# A minibinder against baseplate assembly protein W

A glycine sat on the exposed face of a helix in the target, baseplate assembly protein W. Having no side chain, it left a low spot among the surrounding alanines, methionines and charged residues. The binder facing it was a three-helix protein of 67 residues. All structures and outcomes described here were computed predictions, and none was measured.

Target sequence: MSGRGNTTTEPTNGVNMLGMDRNTGKPLSGVDHICQSIVDILTTPLGTRVMLPEYGSKLFDLVDNPTDPSLAMRIMMESAGAIARWEPRVRIDRINVLAVDIGKITILIIATDIETQQRLEFNNMELIF

Starting binder sequence: SEELSKKELKELMKRIAEFFGLYIDEEFLDRQVEEISKALGSPEKIRKFIRELEAEFEEQKEAIEAR

The binder's first helix laid Met13, Ile16 and Phe20 along the target helix, from Met73 to the glycine, Gly81. The following binder loop brought Leu22 and Tyr23 to a target strand spanning Ile92 to Ile95. The second binder helix covered target Pro69 and Ser70, and the third ran from target Ser70 to Arg85. Each mutant was made from the best design so far, the incumbent, and compared with it.

## The loop beside the target strand

With L22H/E35P, predicted binding weakened. Binder Leu22 had rested against target Ile92, Arg94 and Ile95, while binder Glu35 had only grazed target Pro69. The mutant could not be placed reliably on the target. A polar histidine may have suited the strand poorly, or proline may have disturbed the second helix, but the two effects could not be separated.

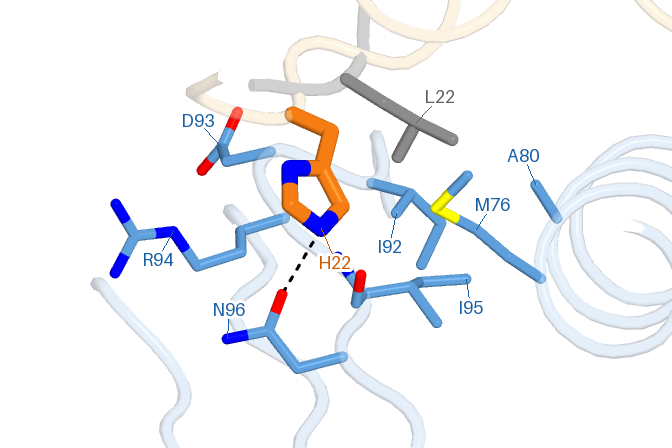
L22H near target Met76, Ala80 and Ile92 to Asn96, with the old side chain in gray, the new one in orange and target residues in blue. Here and below, any dashes link polar atoms that lie close in one sampled model; a bond that most other predictions lack is treated as absent in the text.

In the model, L22M appeared to leave the binder better at binding the target, and this mutant became the incumbent. Binder Met22 kept target Ile92 and Ile95, exchanged Arg94 for Asp93, and reached Met76 and Ala80 on the target helix. Its longer, unbranched side chain plausibly bridged strand and helix more easily in this design. Elsewhere, binder Phe20 gained target Ala84, while binder Glu56 lost its salt bridge to target Arg74.

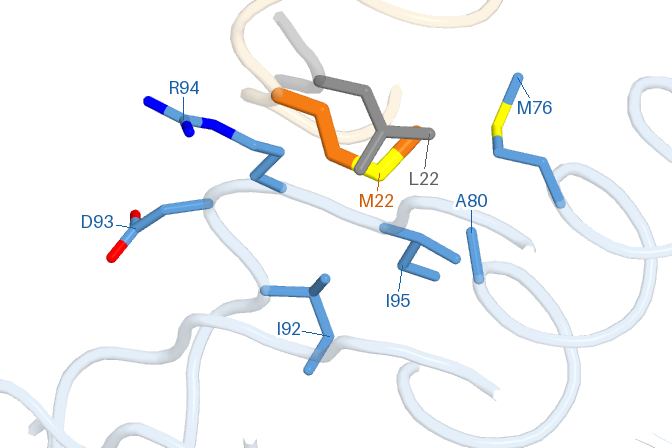
L22M among target Met76, Ala80 and Ile92 to Ile95.

## The first helix against the target helix

F20A brought a large loss of predicted affinity. Binder Phe20 had covered target Ala80, Gly81 and Ala84, and without its ring no dependable binding arrangement emerged. Such small target residues left a shallow surface on which a flat ring could lie, and alanine was probably too short to reach it.

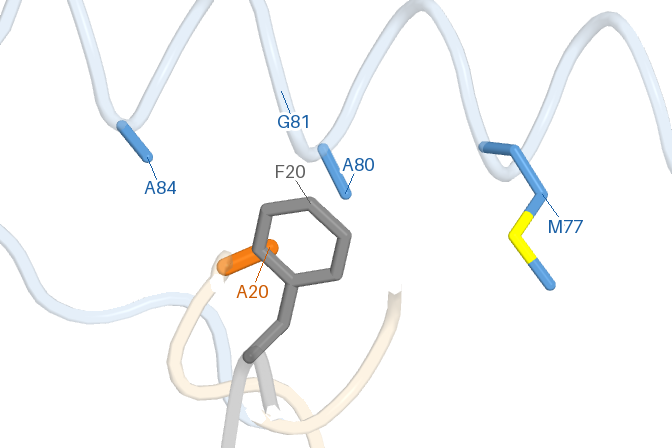
F20A opposite target Met77, Ala80, Gly81 and Ala84.

With M13L/L29F in place, the target was predicted to be engaged far less well than by the incumbent. Binder Leu13 still touched target Met73, but Phe29 made no lasting contact where Leu29 had brushed that methionine. Binder Leu9 and Ile36 also lost Met73. This mutant alone could not show which replacement was responsible.

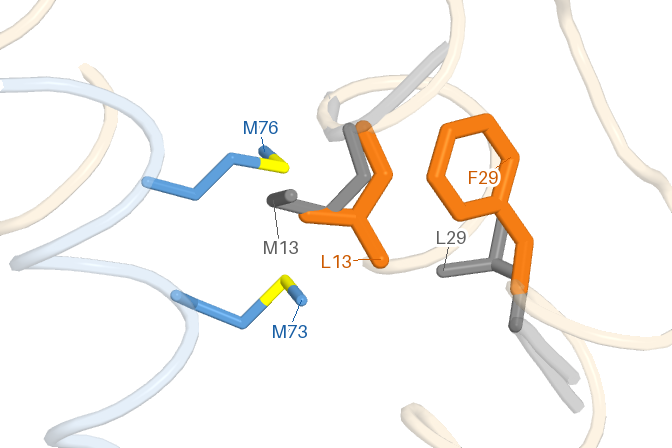
M13L/L29F beside target Met73 and Met76.

With M13L alone, predicted binding weakened sharply, so this replacement sufficed for a large loss. Leucine again kept the contact with target Met73, but binder Leu9 and Phe49 lost theirs, and the salt bridge of binder Glu56 moved from target Lys58 to Arg74. Branched leucine may have fitted less well than flexible methionine, unsettling the packing around it.

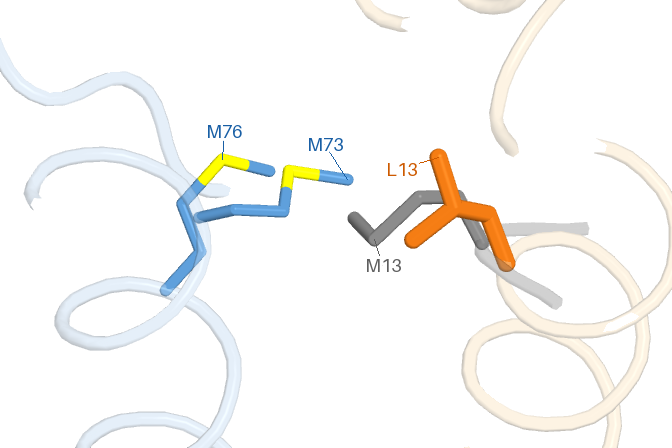
M13L beside target Met73 and Met76.

## The approach to the second helix

In the model, F28E appeared to leave the binder worse at binding the target. Neither phenylalanine nor glutamate at binder position 28 touched the target consistently. Target Met73 changed partners, losing binder Leu9 and Ile36 and gaining Ile16 and Leu53. That suggested an indirect effect, although the contacts did not explain its direction.

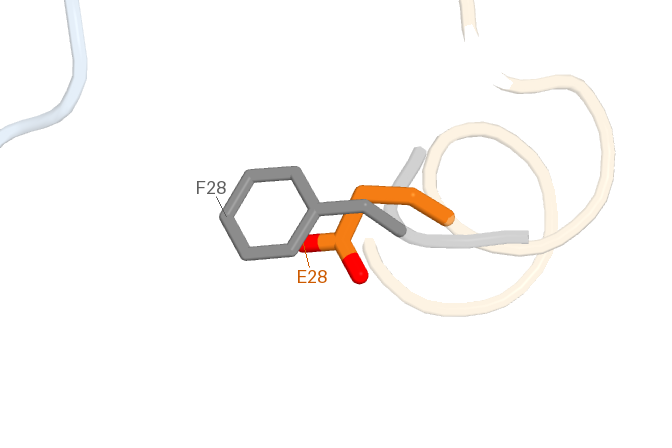
F28E, with no target residue near enough to be drawn.

D25P produced a large drop in predicted affinity. This binder loop position had no persistent target contact before or after, yet binder Met22 lost target Met76, and binder Leu9 and Ile36 lost target Met73. Proline, with its restricted backbone and missing amide hydrogen, may have reshaped the loop that presented Met22.

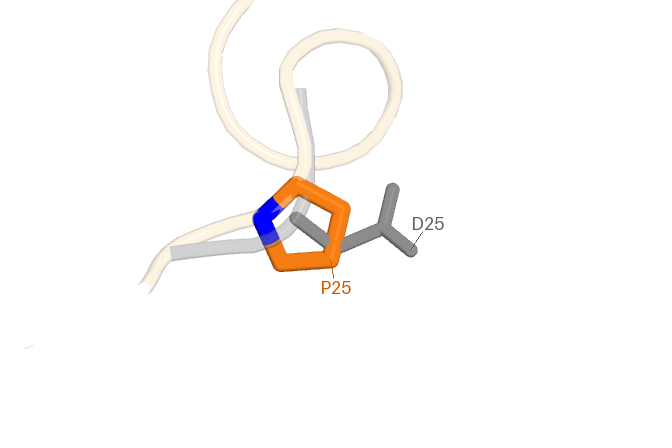
D25P, with no target residue within drawing range.

## The loop and the end of the third helix

With I24N/Q60L in place, modelled engagement of the target fell far below the incumbent's. Binder Ile24 had made no steady contact, whereas binder Gln60 had hydrogen-bonded to target Glu78 and lain against Gly81. The mutant gave no trustworthy complex. Either a more polar loop or the loss of the hydrogen-bonding amide could have contributed.

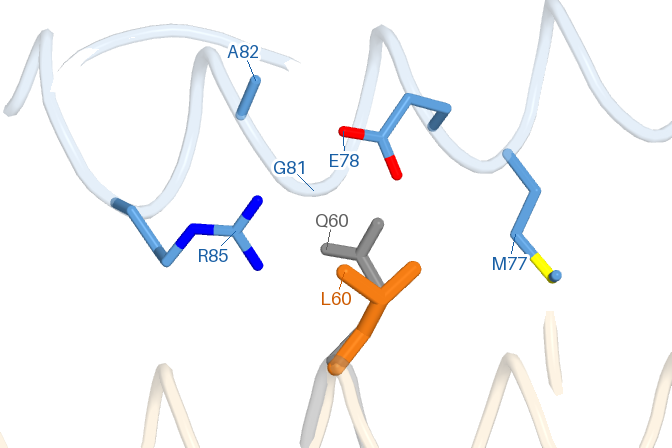
Q60L near target Met77, Glu78, Gly81, Ala82 and Arg85.

With I64Y, predicted binding weakened greatly. Binder Ile64 had only skimmed target Gly81, Ala84 and Arg85, and the mutant could not be positioned with confidence. A light contact need not have meant spare room, and tyrosine was perhaps too bulky here.

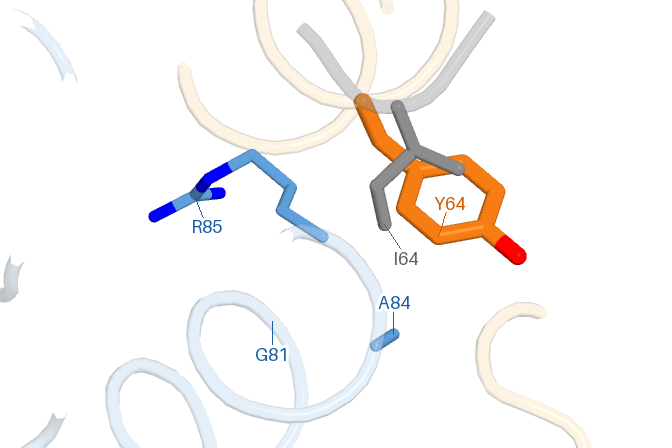
I64Y opposite target Gly81, Ala84 and Arg85.

In the model, Q60H appeared to make the binder better at binding the target, and it joined L22M in the incumbent. Binder His60 preserved both the hydrogen bond to target Glu78 and the contact with Gly81, while binder Phe57 lost target Met77. No new contact explained the gain. Possibly the flat, rigid imidazole sat better over the glycine while still serving the carboxylate.

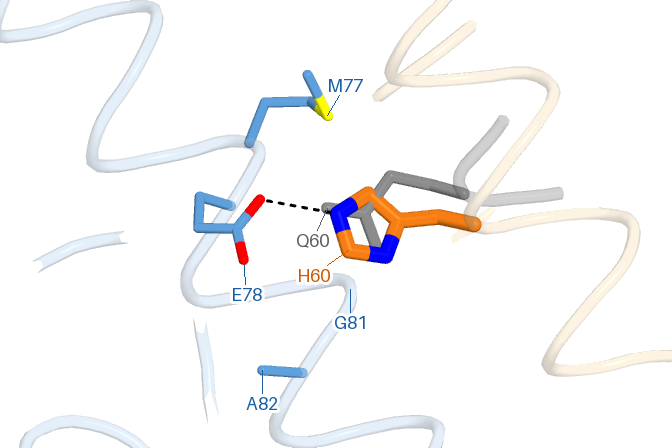
Q60H beside target Met77, Glu78, Gly81 and Ala82.

H60L gave a large loss of predicted affinity. Binder Leu60 touched target Met77 as well as Gly81, but could not hydrogen-bond to Glu78, and the binder's packing around target Met73 shifted. The added nonpolar contact apparently did not repay the loss of a polar partner for the glutamate.

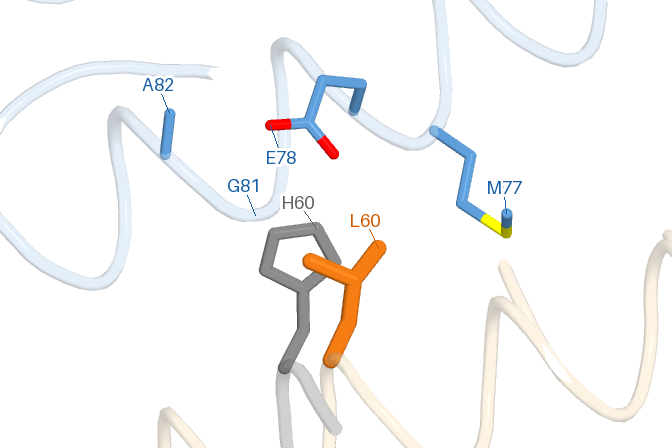
H60L beside target Met77, Glu78, Gly81 and Ala82.

## Around the glycine and along the strand

With F20M in place, the target was predicted to be engaged far more poorly than by the incumbent. Binder Phe20 had lain across target Ala80, Gly81 and Ala84, whereas the methionine mutant found no reliable placement. Together with F20A, this suggested that being nonpolar was not enough, and that the breadth and rigidity of the ring mattered.

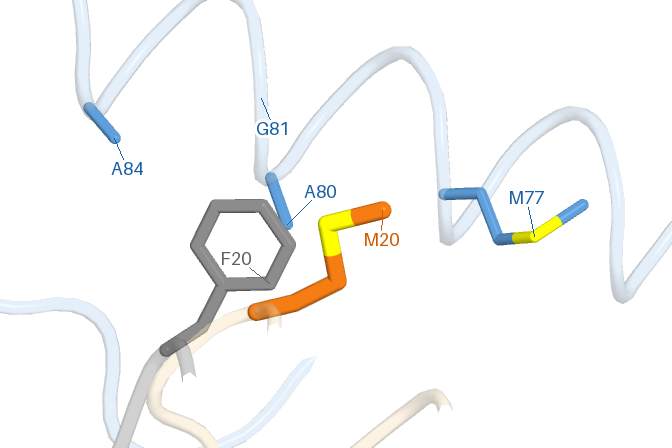
F20M opposite target Met77, Ala80, Gly81 and Ala84.

With Y23K, predicted binding held about steady, and the incumbent was retained. Binder residue 23 hydrogen-bonded to target Asp93 both before and after. Because that bond joined backbone to backbone, it presumably depended little on the side chain. Lysine formed no salt bridge with the aspartate.

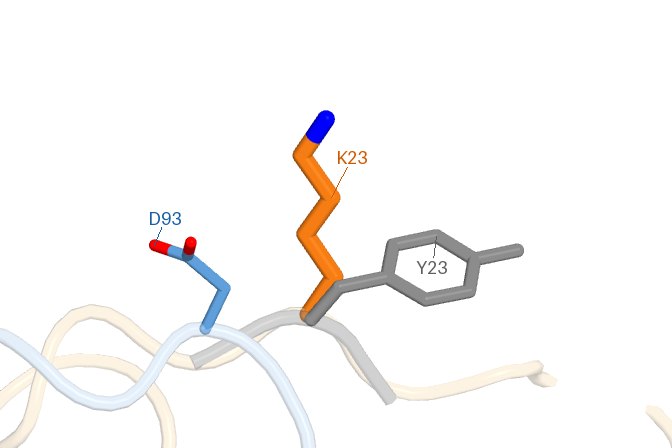
Y23K next to target Asp93.

In the model, I64L appeared to leave the binder no better or worse at binding the target, and it was not kept. Leucine met target Ala84 and Arg85 as isoleucine had, while binder Phe57 regained target Met77 and binder His60 added packing against target Glu78. An aliphatic side chain of equal size seemed an adequate substitute.

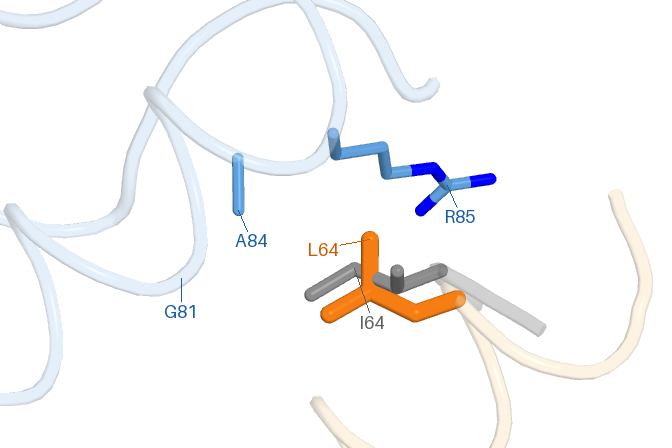
I64L opposite target Gly81, Ala84 and Arg85.

M13L/I64Y led to a steep fall in predicted affinity. Binder Met13 had contacted target Met73, and binder Ile64 had contacted target Ala84 and Arg85, but the mutant yielded no credible complex to compare. Each replacement had been very costly alone, and neither rescued the other.

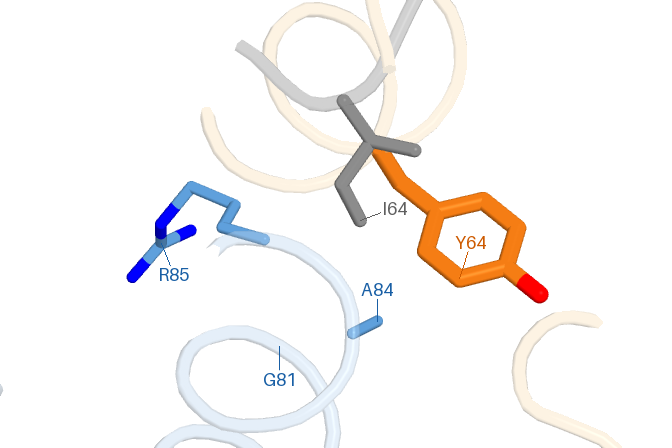
I64Y near target Gly81, Ala84 and Arg85.

With Y23K/F28E in place, the target was predicted to be engaged better than by the incumbent, and both replacements were carried forward. Binder Lys23 kept the backbone bond to target Asp93, and binder position 28 still had no regular target contact. Binder Glu35 and Ile36 gained target Pro69, and target Met73 exchanged binder Leu9 for Leu53. Binder Met22 lost target Ala80 and Ile95.

Separately, Y23K had been neutral and F28E unfavorable, although F28E had been tried before His60 was present. The new charges may have adjusted the binder's loop and second helix together, but the contacts did not establish a cause, and neither replacement could take the credit alone.

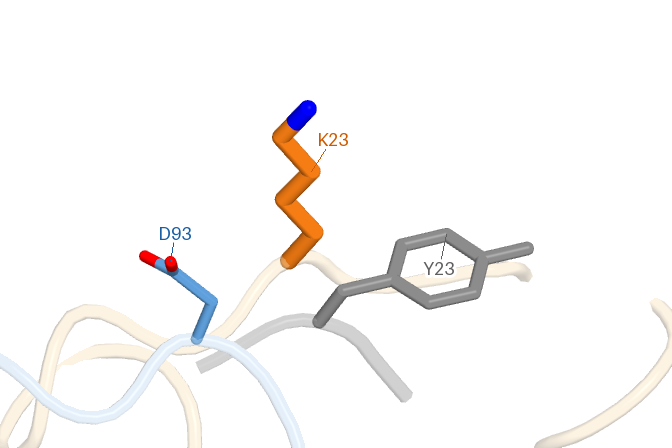
Y23K beside target Asp93.

## Around target Met76 and Met77

With H60L made in this new incumbent, predicted binding weakened. Histidine and leucine both touched target Met77 and Gly81, but only histidine hydrogen-bonded to target Glu78. The penalty was smaller than before, yet its appearance in both backgrounds supported a role for that bond.

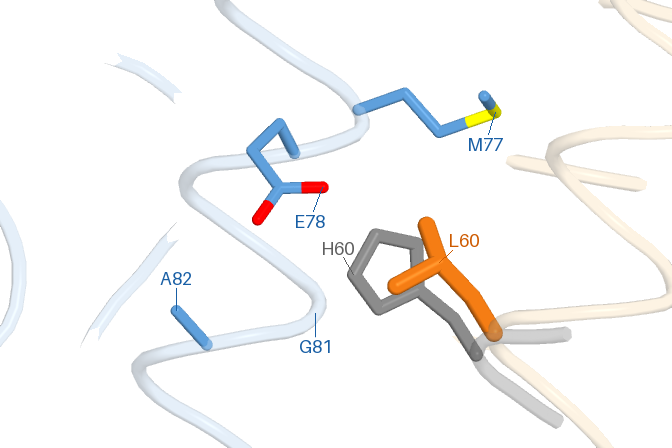
H60L facing target Met77, Glu78, Gly81 and Ala82.

In the model, the reversion M22L appeared to leave binding about unchanged, and Met22 stayed. Binder Leu22 kept target Met76 and Ile92 and lost only Asp93. Methionine's earlier advantage therefore seemed to depend on its surroundings: it had by now lost target Ala80 and Ile95, and leucine could also reach Met76.

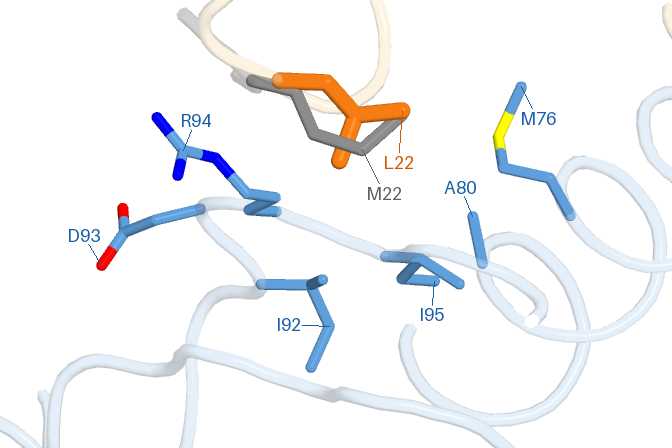
M22L among target Met76, Ala80 and Ile92 to Ile95.

I16N caused a large loss of predicted affinity. Binder Asn16 still touched target Met77, as isoleucine had, but binder Leu53 and Phe57 lost that methionine. New contacts from binder Phe20 and Met22 did not compensate. A polar amide in this nonpolar cluster probably gave up water without finding good partners, and may have loosened the neighboring third helix.

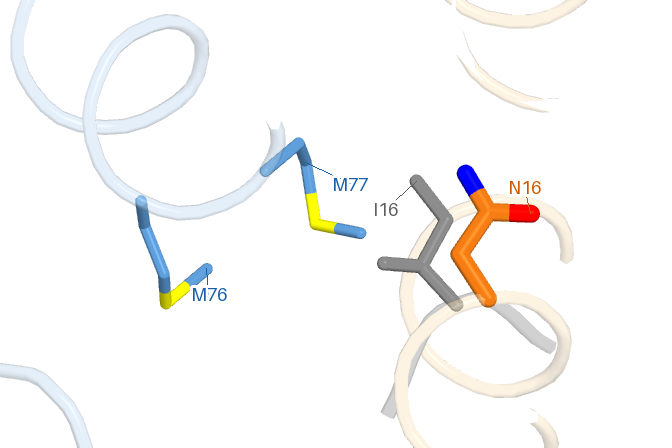
I16N beside target Met76 and Met77.

## The interface as a whole

The best design overall was L22M/Y23K/F28E/Q60H, which was predicted to bind far better than the starting binder and had a confidently modelled interface.

Final binder sequence: SEELSKKELKELMKRIAEFFGMKIDEEELDRQVEEISKALGSPEKIRKFIRELEAEFEEHKEAIEAR

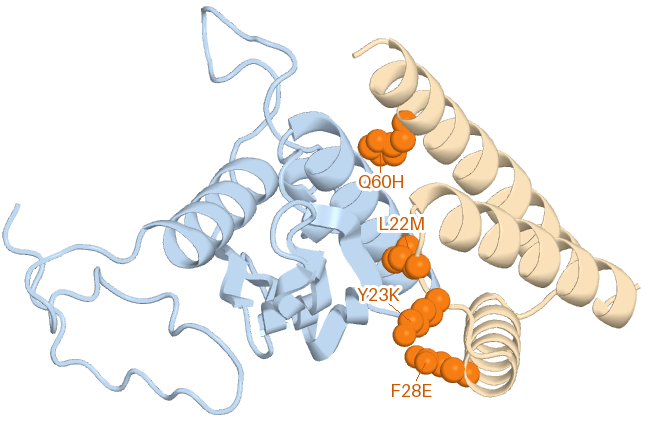
The whole final complex, with the target in pale blue, the binder in pale orange and the side chains that differ from the start as orange spheres.

The predictions favored nonpolar cover for the target helix, matched closely in shape. That meant a phenylalanine ring at binder position 20 over target Ala80, Gly81 and Ala84, methionine at binder position 13 against target Met73, and a hydrophobic residue such as isoleucine at binder position 16 against target Met77. Binder position 60 did best with a side chain able to hydrogen-bond to target Glu78, with histidine ahead of glutamine. Binder Ile36, Phe49, Leu53 and Phe57 completed the packing, and binder Glu52, Glu56 and Glu59 made salt bridges to target Arg74 or Lys58, although none of these was varied.

The models allowed more freedom at the binder's edges. Position 22 accepted methionine or leucine in the final background, position 23 kept its backbone bond with tyrosine or lysine, and position 64 took isoleucine or leucine. Glu28 was favored only in the design that also carried Lys23 and His60. The predictions argued against removing the ring at binder position 20, and against leucine at 13 or 60, asparagine at 16, proline at 25 and tyrosine at 64.